# Substitutions in a nanobody designed against ribonuclease P protein component 4

Target, ribonuclease P protein component 4 from the TACK group of archaea: MRELARERIDILFNMAVKVYPHNKELARRYVFLAFKIAMRARIRIPRRWRWRYCKKCFSPMIPGVNALVRIKPKGESYIVIHCLDCGNIYRIPLKRRDRGR

Starting nanobody: QVQLVESGGGLVQPGGSLRLSCVDSRSISSDYMGNWYRQAPGKERELVAALLYGGTTVYADSVKGRFTISRDNAKNTVYLQMRDLKPEDTAVYYCNLIYDDDDDDDPWGQGTQVTVSS

Predicted structure:
């Protein structure tokens, strides 16, 4: 059951990325459908996709096309992703192995 | 027991090059992110390069244009090609692989020492 939902989610995200240059609205519908499938199956969206779509506008976030990705240069290091379609900003936290003891 | 192993460090003159390797001994079929960190004495560990899901690379400003992160999917190996090395790059370098299906932390490896001295 869960494996089928993950396969469908992969298909939809890949379709969204492919169609985005041609039809942004359809790309968002594919991402939203993938989100709904995850909810119905009671699973989290796989990690490979969690930071590749905007949770605010449901656009696929494609670096160099509609998303900017950078490392924050000072303080705690983390990755910043900026959705250019709606302006929302995401911070991917630095993984801190061995700090939690 | 699975551990990441960093290698390829050494002593090099300013302007030199090194290629670091990060190997996971497990055979893994899932996609992953690869990250390289470094820690100089008395400093916090900092992220210098990341290879994201889907193949996007991102670099800290201090190494952009000089370092290149890449991977060999068949061997679960991530590389850090370092060029035009500077004394400021002296540190222990650590790698981290984040697999799509693994939510747990792995311990840091021992790292690989890079020393750039004139």
């Amino acid at each position: 059951m869960r494996e089928l939902a993950r396969e469908r989610i992969d298909i939809l995200f890949n379709m969204a990325v492919k169609v985005y240059p041609h039809n942004k609205e359809l790309a968002r519908r594919y991402v939203f459908l993938a989100f709904k499938i995850a909810m119905r199956a009671r699973i989290r969206i796989p990690r490979r996709w969690r930071w590749r779509y905007c949770k605010k506008c449901f656009s696929p976030m494609i670096p160099g096309v509609n998303a900017l990705v950078r490392i924050k240069p000072k303080g705690e290091s983390y990755i910043v992703i900026h959705c250019l379609d709606c302006g929302n900003i995401y911070r991917i936290p630095l993984k801190r192995r061995d700090r939690g003891r | 027991q699975v551990q990441l192993v960093e290698s390829g460090g050494g002593l090099v003159q300013p302007g030199g090059s090194l290629r670091l390797s990060c190997v996971d001994s497990r055979s893994i079929s899932s996609d992953y992110m690869g990250n390289w960190y470094r820690q100089a004495p008395g400093k916090e560990r900092e992220l210098v390069a990341a290879l994201l899901y889907g193949g996007t690379t991102v670099y800290a400003d201090s190494v952009k244009g000089r370092f290149t992160i890449s991977r060999d999917n068949a061997k679960n190996t991530v590389y850090l090609q370092m060029r035009d090395l500077k004394p400021e790059d002296t540190a222990v370098y650590y790698c981290n692989l984040i697999y799509d299906d693994d939510d747990d932390d792995d311990p840091w490896g021992q790292g690989t020492q890079v020393t750039v001295s004139s």

The site combines a basic loop of the target, around Arg47 and Arg48, with a strand surface carrying Val69, Arg70, Ile71 and Ile79, and a second basic stretch from Lys95 to Arg97. The nanobody sets CDR2 against the strands and the first loop, while its aspartate-rich CDR3 reaches both basic regions. Residues are numbered sequentially along each chain, without an antibody numbering scheme.

All structures and binding changes here are computed, and none is measured experimentally. Each mutant is compared with the parent, the best design up to that point.

## 1. Positions 58 and 106

With asparagine in place of Val58 and methionine in place of Asp106, computed binding falls steeply. The binder's Val58 had rested against the target's Val69, Arg70 and Ile71, whereas Asp106 only grazed the target's Arg97. The mutant has no reliable pose. A polar amide on a largely hydrophobic patch is the likelier cause, though the substitutions are not separated.

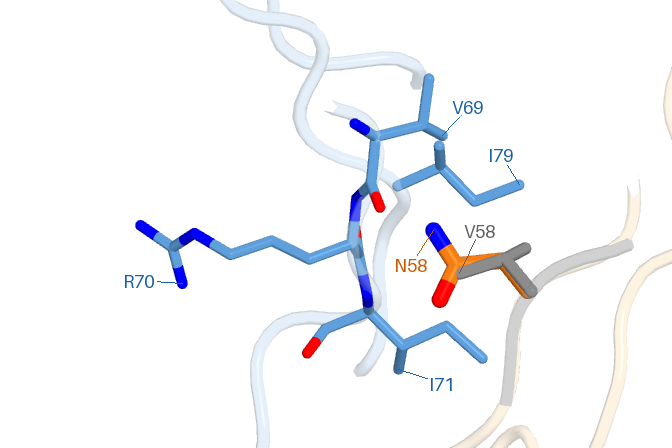
Asparagine in place of Val58 near the target's Val69, Arg70, Ile71 and Ile79, with the old side chain gray, the new one orange and target residues blue. Only one of the repeated predictions is pictured each time, with dashes for its possible hydrogen bonds; a bond that most other predictions lack is treated as absent in the text.

## 2. Position 100

Glutamine in place of Asp100 lowers computed binding. The aspartate formed a salt bridge with the target's Arg48 and hydrogen bonds to the backbone of Arg47 and Arg48. Glutamine merely leans on Arg47, which the binder's Ile98 no longer touches. New contacts with the target's Ile92 and Trp51 apparently do not repay the lost polar bonds.

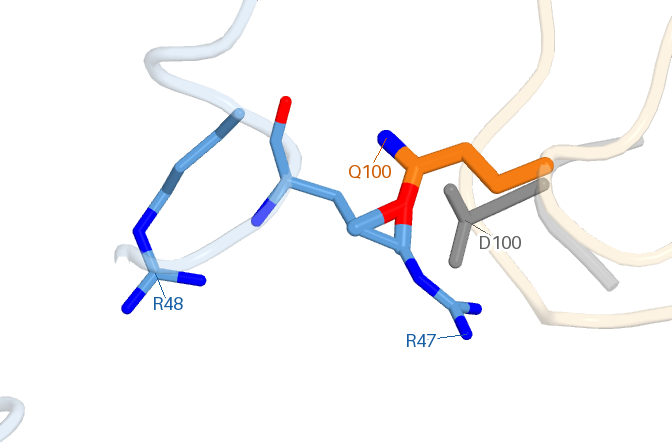
Glutamine in place of Asp100, with the target's Arg47 and Arg48.

## 3. Position 58

Computed binding drops sharply with glutamine in place of Val58. No dependable pose remains, and this time the substitution stands alone. The target's Val69 and Ile71 probably need a compact, nonpolar partner, which a long amide cannot provide.

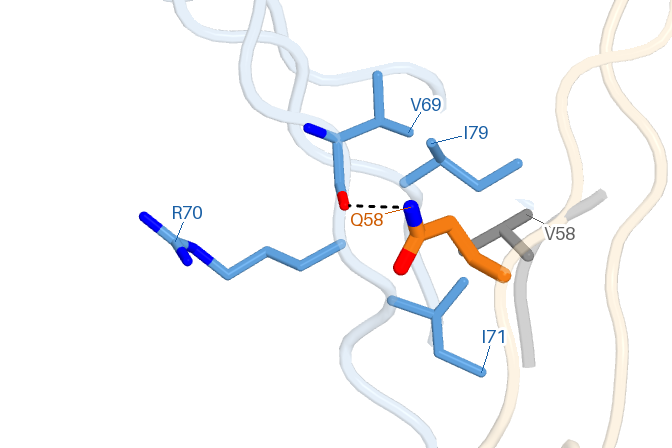
Glutamine in place of Val58, beside the target's Val69, Arg70, Ile71 and Ile79.

## 4. Positions 53 and 104

Asparagine in place of Tyr53, together with phenylalanine in place of Asp104, sends computed binding down. The tyrosine ring lay along the target's Arg47 and Arg48; asparagine still touches Arg48 and hydrogen-bonds to the Arg47 backbone. The binder's Phe104 reaches the target's Lys95, where aspartate had no stable contact. However, the binder's Asp100 loses its hydrogen bonds to the target backbone, suggesting a looser hold on the arginine loop.

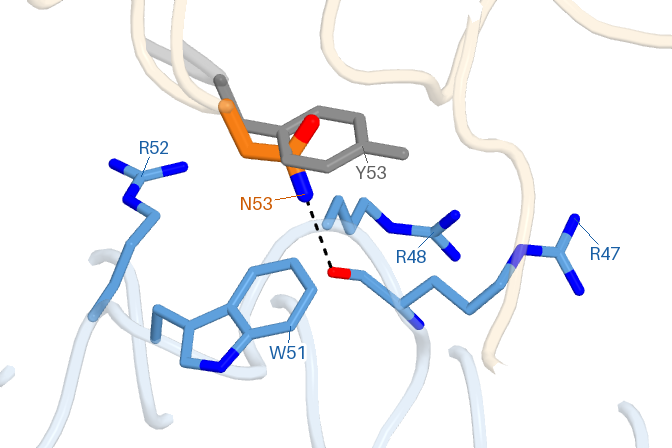
Asparagine in place of Tyr53, with the target's Arg47, Arg48, Trp51 and Arg52.

## 5. Position 106

With serine in place of Asp106, computed binding goes up. The aspartate only brushed the target's Arg97, while the serine residue makes a backbone hydrogen bond with the target's Lys95. A small neutral residue may let this end of CDR3 settle closer. The Ser106 mutant becomes the parent.

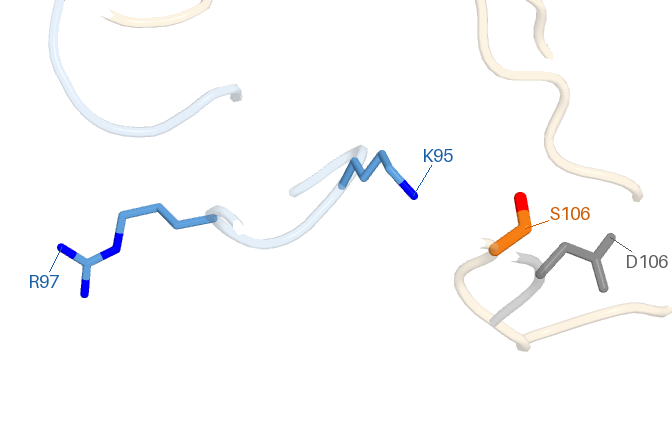
Serine in place of Asp106, near the target's Lys95 and Arg97.

## 6. Positions 100 and 106

This mutant has tyrosine in place of both Asp100 and Ser106, and computed binding goes far down. The binder's Tyr100 covers the target's Pro46, Arg47 and Arg48, but gives up the salt bridge and backbone hydrogen bond to Arg48. At binder position 106, the backbone bond moves from the target's Lys95 to Arg96. The pose shifts, and the binder's Asn96 and Trp108 leave Lys95, perhaps because the bulky rings cannot fit the earlier arrangement.

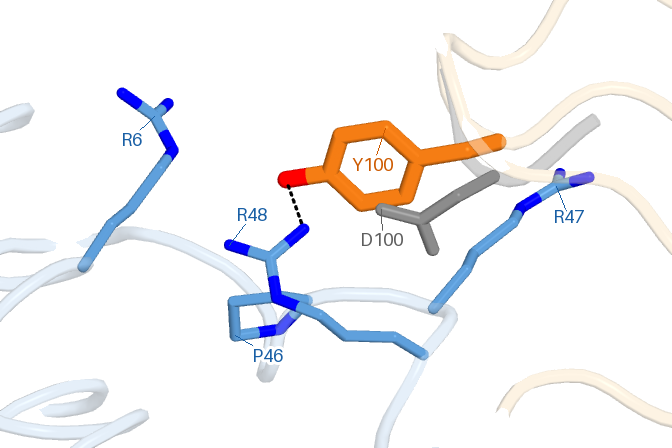
Tyrosine in place of Asp100, with the target's Arg6, Pro46, Arg47 and Arg48.

## 7. Positions 56 and 58

Glutamate in place of Thr56 and phenylalanine in place of Val58 bring a large fall in computed binding. In the parent, threonine touches the target's Pro63, and valine nestles among Val69, Arg70, Ile71 and Ile79. The mutant cannot be placed with confidence. Phenylalanine is hydrophobic but may be too large, and a charge beside the proline could also contribute.

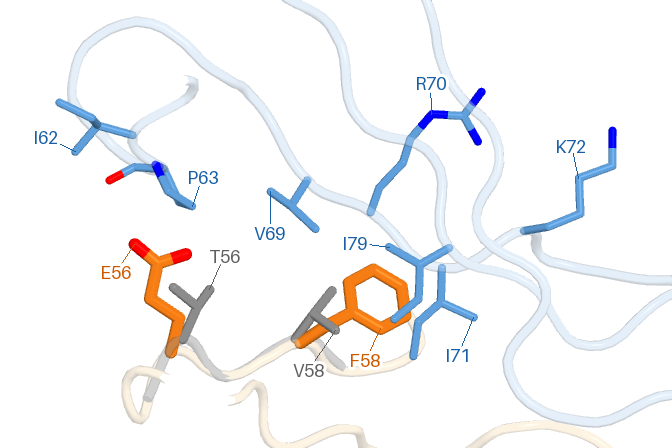
Phenylalanine in place of Val58 and glutamate in place of Thr56, with target residues including Pro63, Val69, Ile71 and Ile79.

## 8. Position 100

Leucine in place of Asp100 takes computed binding down markedly. Leucine still touches the target's Arg48, but its side chain can form neither a salt bridge nor a hydrogen bond. The binder's Asn96, Ser106 and Trp108 also lose the target's Lys95. Polar bonding at position 100 seems to help position the rest of CDR3.

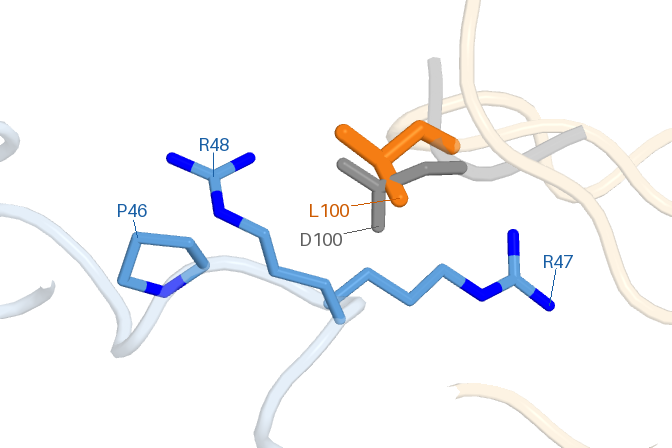
Leucine in place of Asp100, beside the target's Pro46, Arg47 and Arg48.

## 9. Positions 102 and 103

Computed binding is essentially unchanged with glutamate in place of Asp102 and phenylalanine in place of Asp103. Both aspartates only skimmed the target's Arg47, and neither replacement holds a lasting contact. The binder's Tyr99 gains a backbone hydrogen bond to Arg47, and its Asp101 a salt bridge with the target's Arg50, without net benefit. The parent is kept.

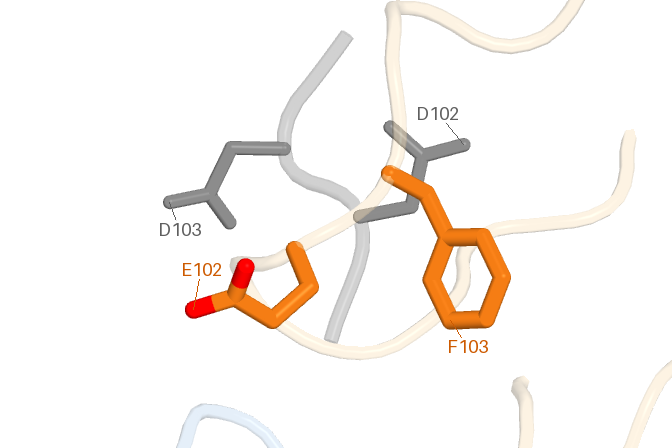
Phenylalanine in place of Asp103 and glutamate in place of Asp102, with no target residue close enough to draw.

## 10. Positions 53 and 100

Phenylalanine in place of Tyr53 and glutamine in place of Asp100 raise computed binding. The ring stays against the target's Arg47 and Arg48 without its hydroxyl. Glutamine gives up the Arg48 salt bridge, but lies along the target's Pro46, Arg47 and Arg48 and hydrogen-bonds to the backbone of both arginines. The binder's Tyr99 and Asp102 add backbone bonds to Arg47.

Glutamine alone lowered computed binding in mutant 2, so its value appears to depend on Phe53, Ser106 or both. The new parent carries Phe53, Gln100 and Ser106.

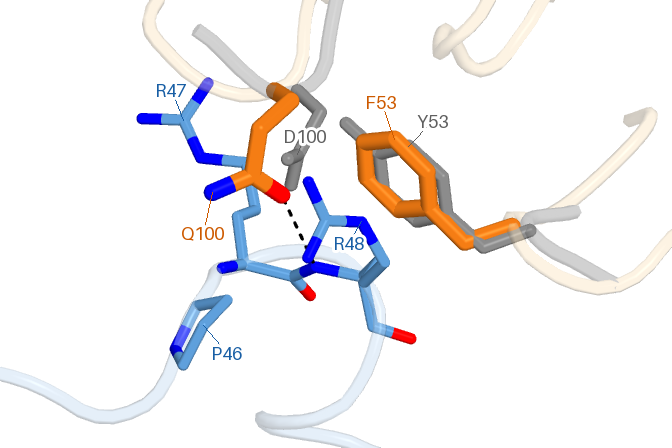
Glutamine in place of Asp100 and phenylalanine in place of Tyr53, with the target's Pro46, Arg47 and Arg48.

## 11. Positions 53 and 104

With asparagine in place of both Phe53 and Asp104, computed binding declines steeply. The binder's residue 53 leaves the target's Arg47 and Arg48 for Arg52 and the backbone of Arg50, while residue 104 stays clear of the target. The binder's Tyr99 and Gln100 lose their hydrogen bonds to the arginine loop. Together with mutant 4, this suggests that a ring at 53 supports CDR3's grip.

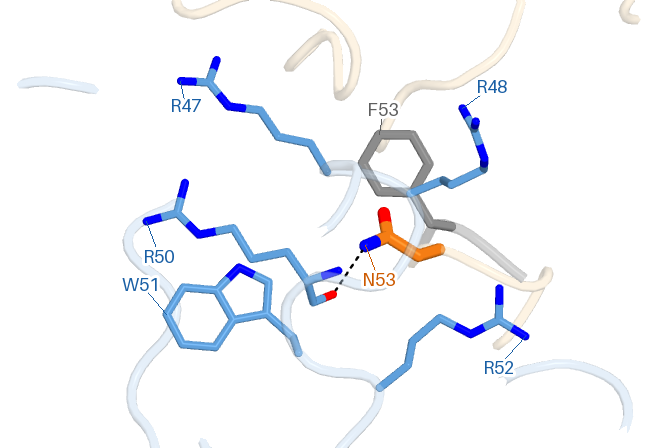
Asparagine in place of Phe53, with the target's Arg47, Arg48, Arg50, Trp51 and Arg52.

## 12. Positions 52 and 59

Glycine in place of Leu52 and tryptophan in place of Tyr59 cut computed binding severely. The leucine had contacted the target's Ile79, and the tyrosine lightly touched Ile71. No trustworthy pose emerges. Glycine removes a hydrophobic contact and may loosen CDR2, although the larger tryptophan could share responsibility.

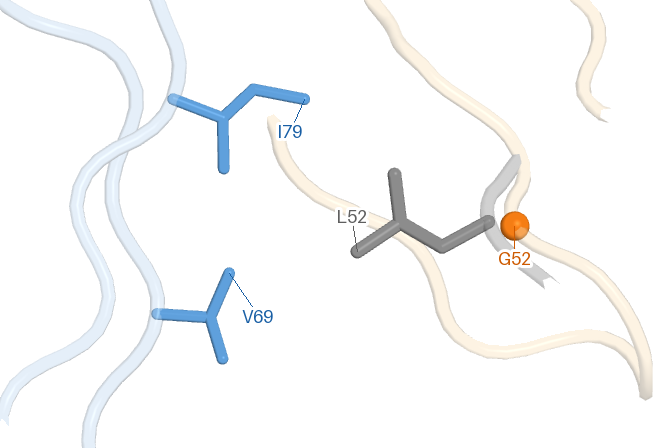
Glycine in place of Leu52, near the target's Val69 and Ile79.

## 13. Position 106

Computed binding goes down with aspartate in place of Ser106. In this parent the serine only grazes the target's Lys95, and aspartate actually gains a backbone hydrogen bond there. The cost seems to lie elsewhere: the binder's Gln100 loses contact with the target's Arg47 and its bonds to the loop backbone, despite forming a different hydrogen bond to Arg48.

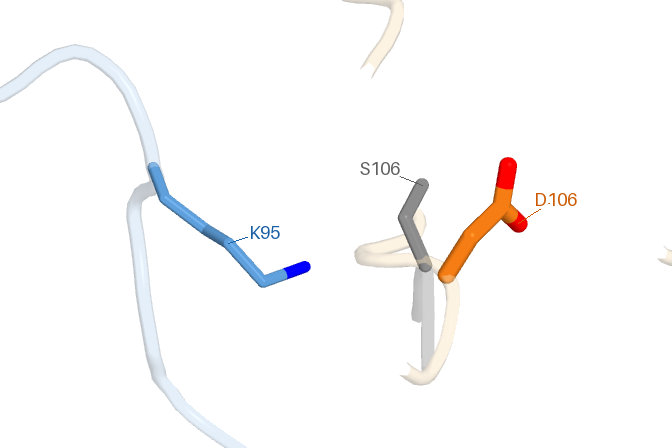
Aspartate in place of Ser106, with the target's Lys95.

## 14. Positions 58 and 98

A mutant with tyrosine in place of Val58 and valine in place of Ile98 shows a large drop in computed binding. The parent's Val58 fits against the target's strands and its Ile98 against Arg47, but the mutant yields no credible pose. As in mutant 7, a ring at 58 may crowd the strands; the shorter residue at 98 may also matter.

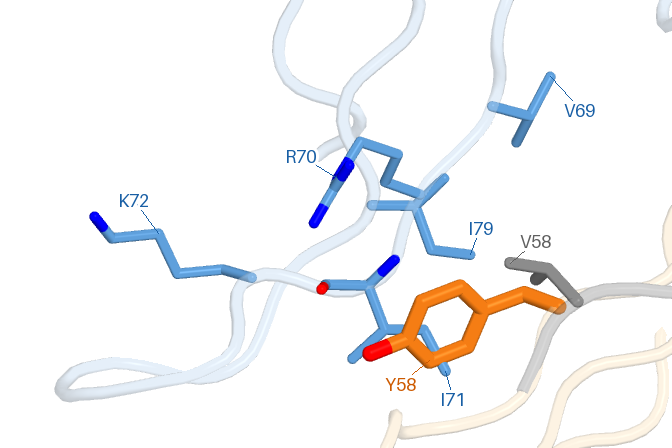
Tyrosine in place of Val58, with the target's Val69, Arg70, Ile71, Lys72 and Ile79.

## 15. Positions 101 and 106

With tyrosine in place of Asp101 and aspartate in place of Ser106, computed binding rises. Asp101 had no persistent contact, whereas tyrosine reaches the target's Pro46 and the helix residue Arg6, both plausible partners for a flat ring. The binder's Asp106 trades a slight touch on the target's Lys95 for a salt bridge with Arg47. The binder's Met33, Phe53 and Ile98 gather on the target's Trp51, although Gln100 loses its earlier bonds to the loop backbone.

Asp106 alone lowered computed binding in this same parent, so Tyr101 appears to make the difference, possibly in cooperation with it. The parent now has Phe53, Gln100, Tyr101 and Asp106.

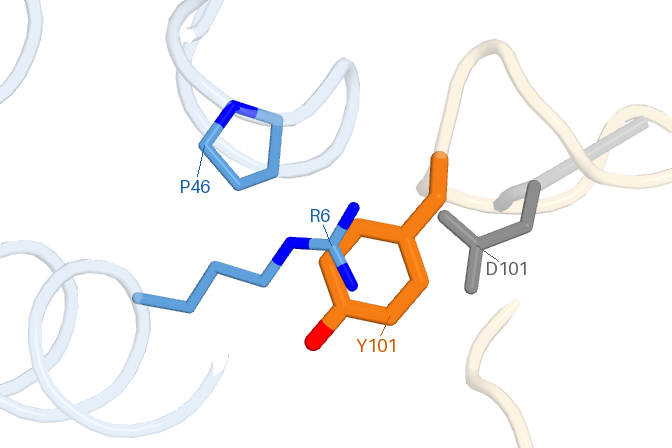
Tyrosine in place of Asp101, with the target's Arg6 and Pro46.

## 16. Positions 54 and 101

Valine in place of Gly54 and phenylalanine in place of Tyr101 send computed binding far down. The glycine sat just within reach of the target's Arg52, and the tyrosine against Arg6 and Pro46. The mutant's pose is too uncertain to interpret. Valine may strain the CDR2 turn, or the tyrosine hydroxyl may matter; the contacts cannot distinguish these explanations.

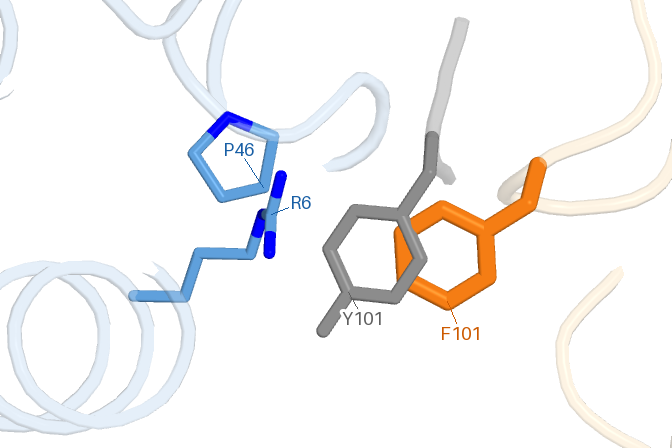
Phenylalanine in place of Tyr101, near the target's Arg6 and Pro46.

## 17. Position 100

Computed binding plunges with arginine in place of Gln100. Glutamine touched the target's Arg48 and shared a main-chain hydrogen bond with Arg47; arginine scarcely reaches Arg47. The nanobody shifts, breaking its Asp31 salt bridge to the target's Arg48 and its Leu47 backbone bond to the target's Ser77. Repulsion from the basic loop is a likely cause.

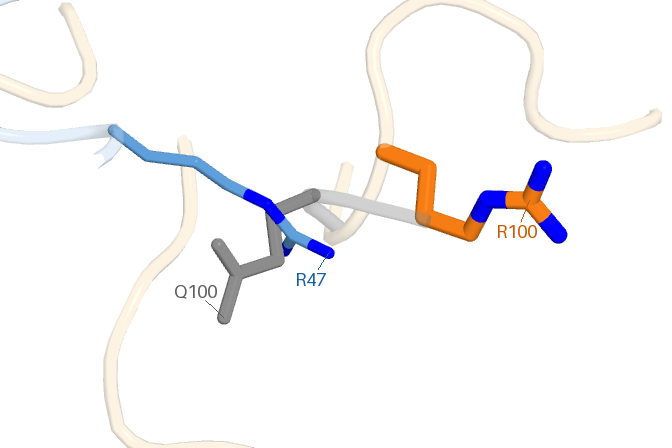
Arginine in place of Gln100, with the target's Arg47.

## 18. Positions 101 and 102

Glutamate in place of Tyr101 and arginine in place of Asp102 reduce computed binding. Glutamate loses the ring's contacts with the target's Arg6 and Pro46. The binder's Asp102, peripheral in mutant 9, forms salt bridges in this parent with the target's Arg44, Arg47 and Arg50; arginine makes only a backbone hydrogen bond to Arg47. Either loss could explain the decline.

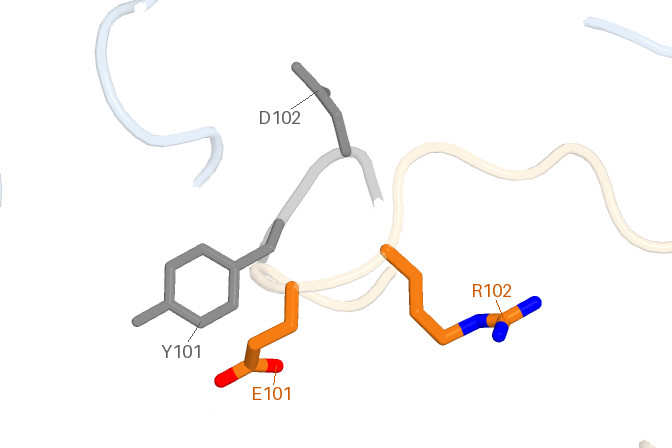
Arginine in place of Asp102 and glutamate in place of Tyr101, with no target residue close enough to draw.

## 19. Positions 53 and 98

With tyrosine in place of Phe53 and valine in place of Ile98, computed binding goes down sharply. Both residues keep their contacts with the target's arginine loop but lose Trp51, as does the binder's Met33. The binder's Tyr101 also leaves the target's Pro46. An added hydroxyl, a shortened side chain or both seem to undo the hydrophobic cluster around Trp51.

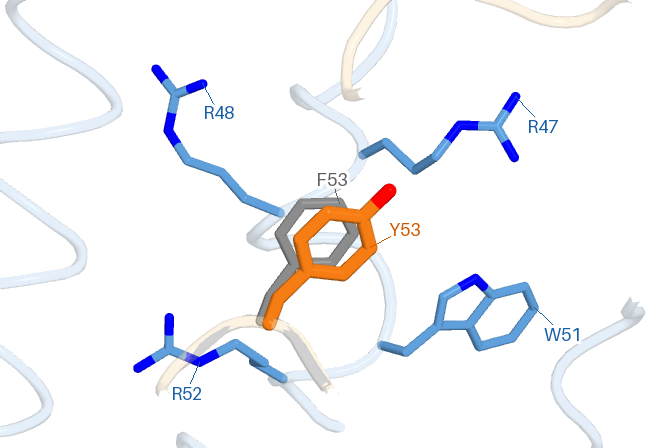
Tyrosine in place of Phe53, with the target's Arg47, Arg48, Trp51 and Arg52.

## The final design and the target's preferences

The best design overall is mutant 15: QVQLVESGGGLVQPGGSLRLSCVDSRSISSDYMGNWYRQAPGKERELVAALLFGGTTVYADSVKGRFTISRDNAKNTVYLQMRDLKPEDTAVYYCNLIYQYDDDDDPWGQGTQVTVSS

It has phenylalanine in place of Tyr53, glutamine in place of Asp100 and tyrosine in place of Asp101, with position 106 back at aspartate. Its computed binding is far above that of the starting nanobody, and its interface is predicted with confidence.

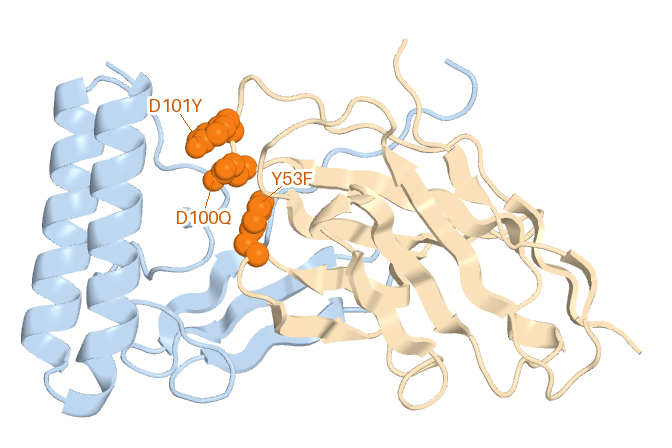
The whole final complex, with the target pale blue, the binder pale orange and side chains that differ from the start as orange spheres.

Against the target's strands, the predictions favor compact hydrophobic residues: the binder's Val58 on Val69 and Ile71, supported by framework Leu47 on Ile71 and Ile79. Around the target's Trp51, they favor a nonpolar cluster of the binder's Met33, Phe53 and Ile98. Along the arginine loop, they favor a residue capable of hydrogen bonding at binder position 100, glutamine in the final context, followed by Tyr101 against the target's Arg6 and Pro46.

Acidic residues suit the places where they meet arginines. The binder's Asp31 pairs with the target's Arg48, Asp102 with Arg44, Arg47 and Arg50, Asp103 with Arg2, and Asp106 with Arg47. Charge alone is not enough, since the final design has two fewer aspartates than the start.

The predictions disfavor amides or rings at binder position 58, asparagine at 53, and hydrophobic or positive side chains at 100. They also argue against glycine at 52, valine at 54 or 98, and reversing the charge at 102. Apart from glutamine at 58 and leucine or arginine at 100, these warnings rest on paired substitutions and are correspondingly less certain.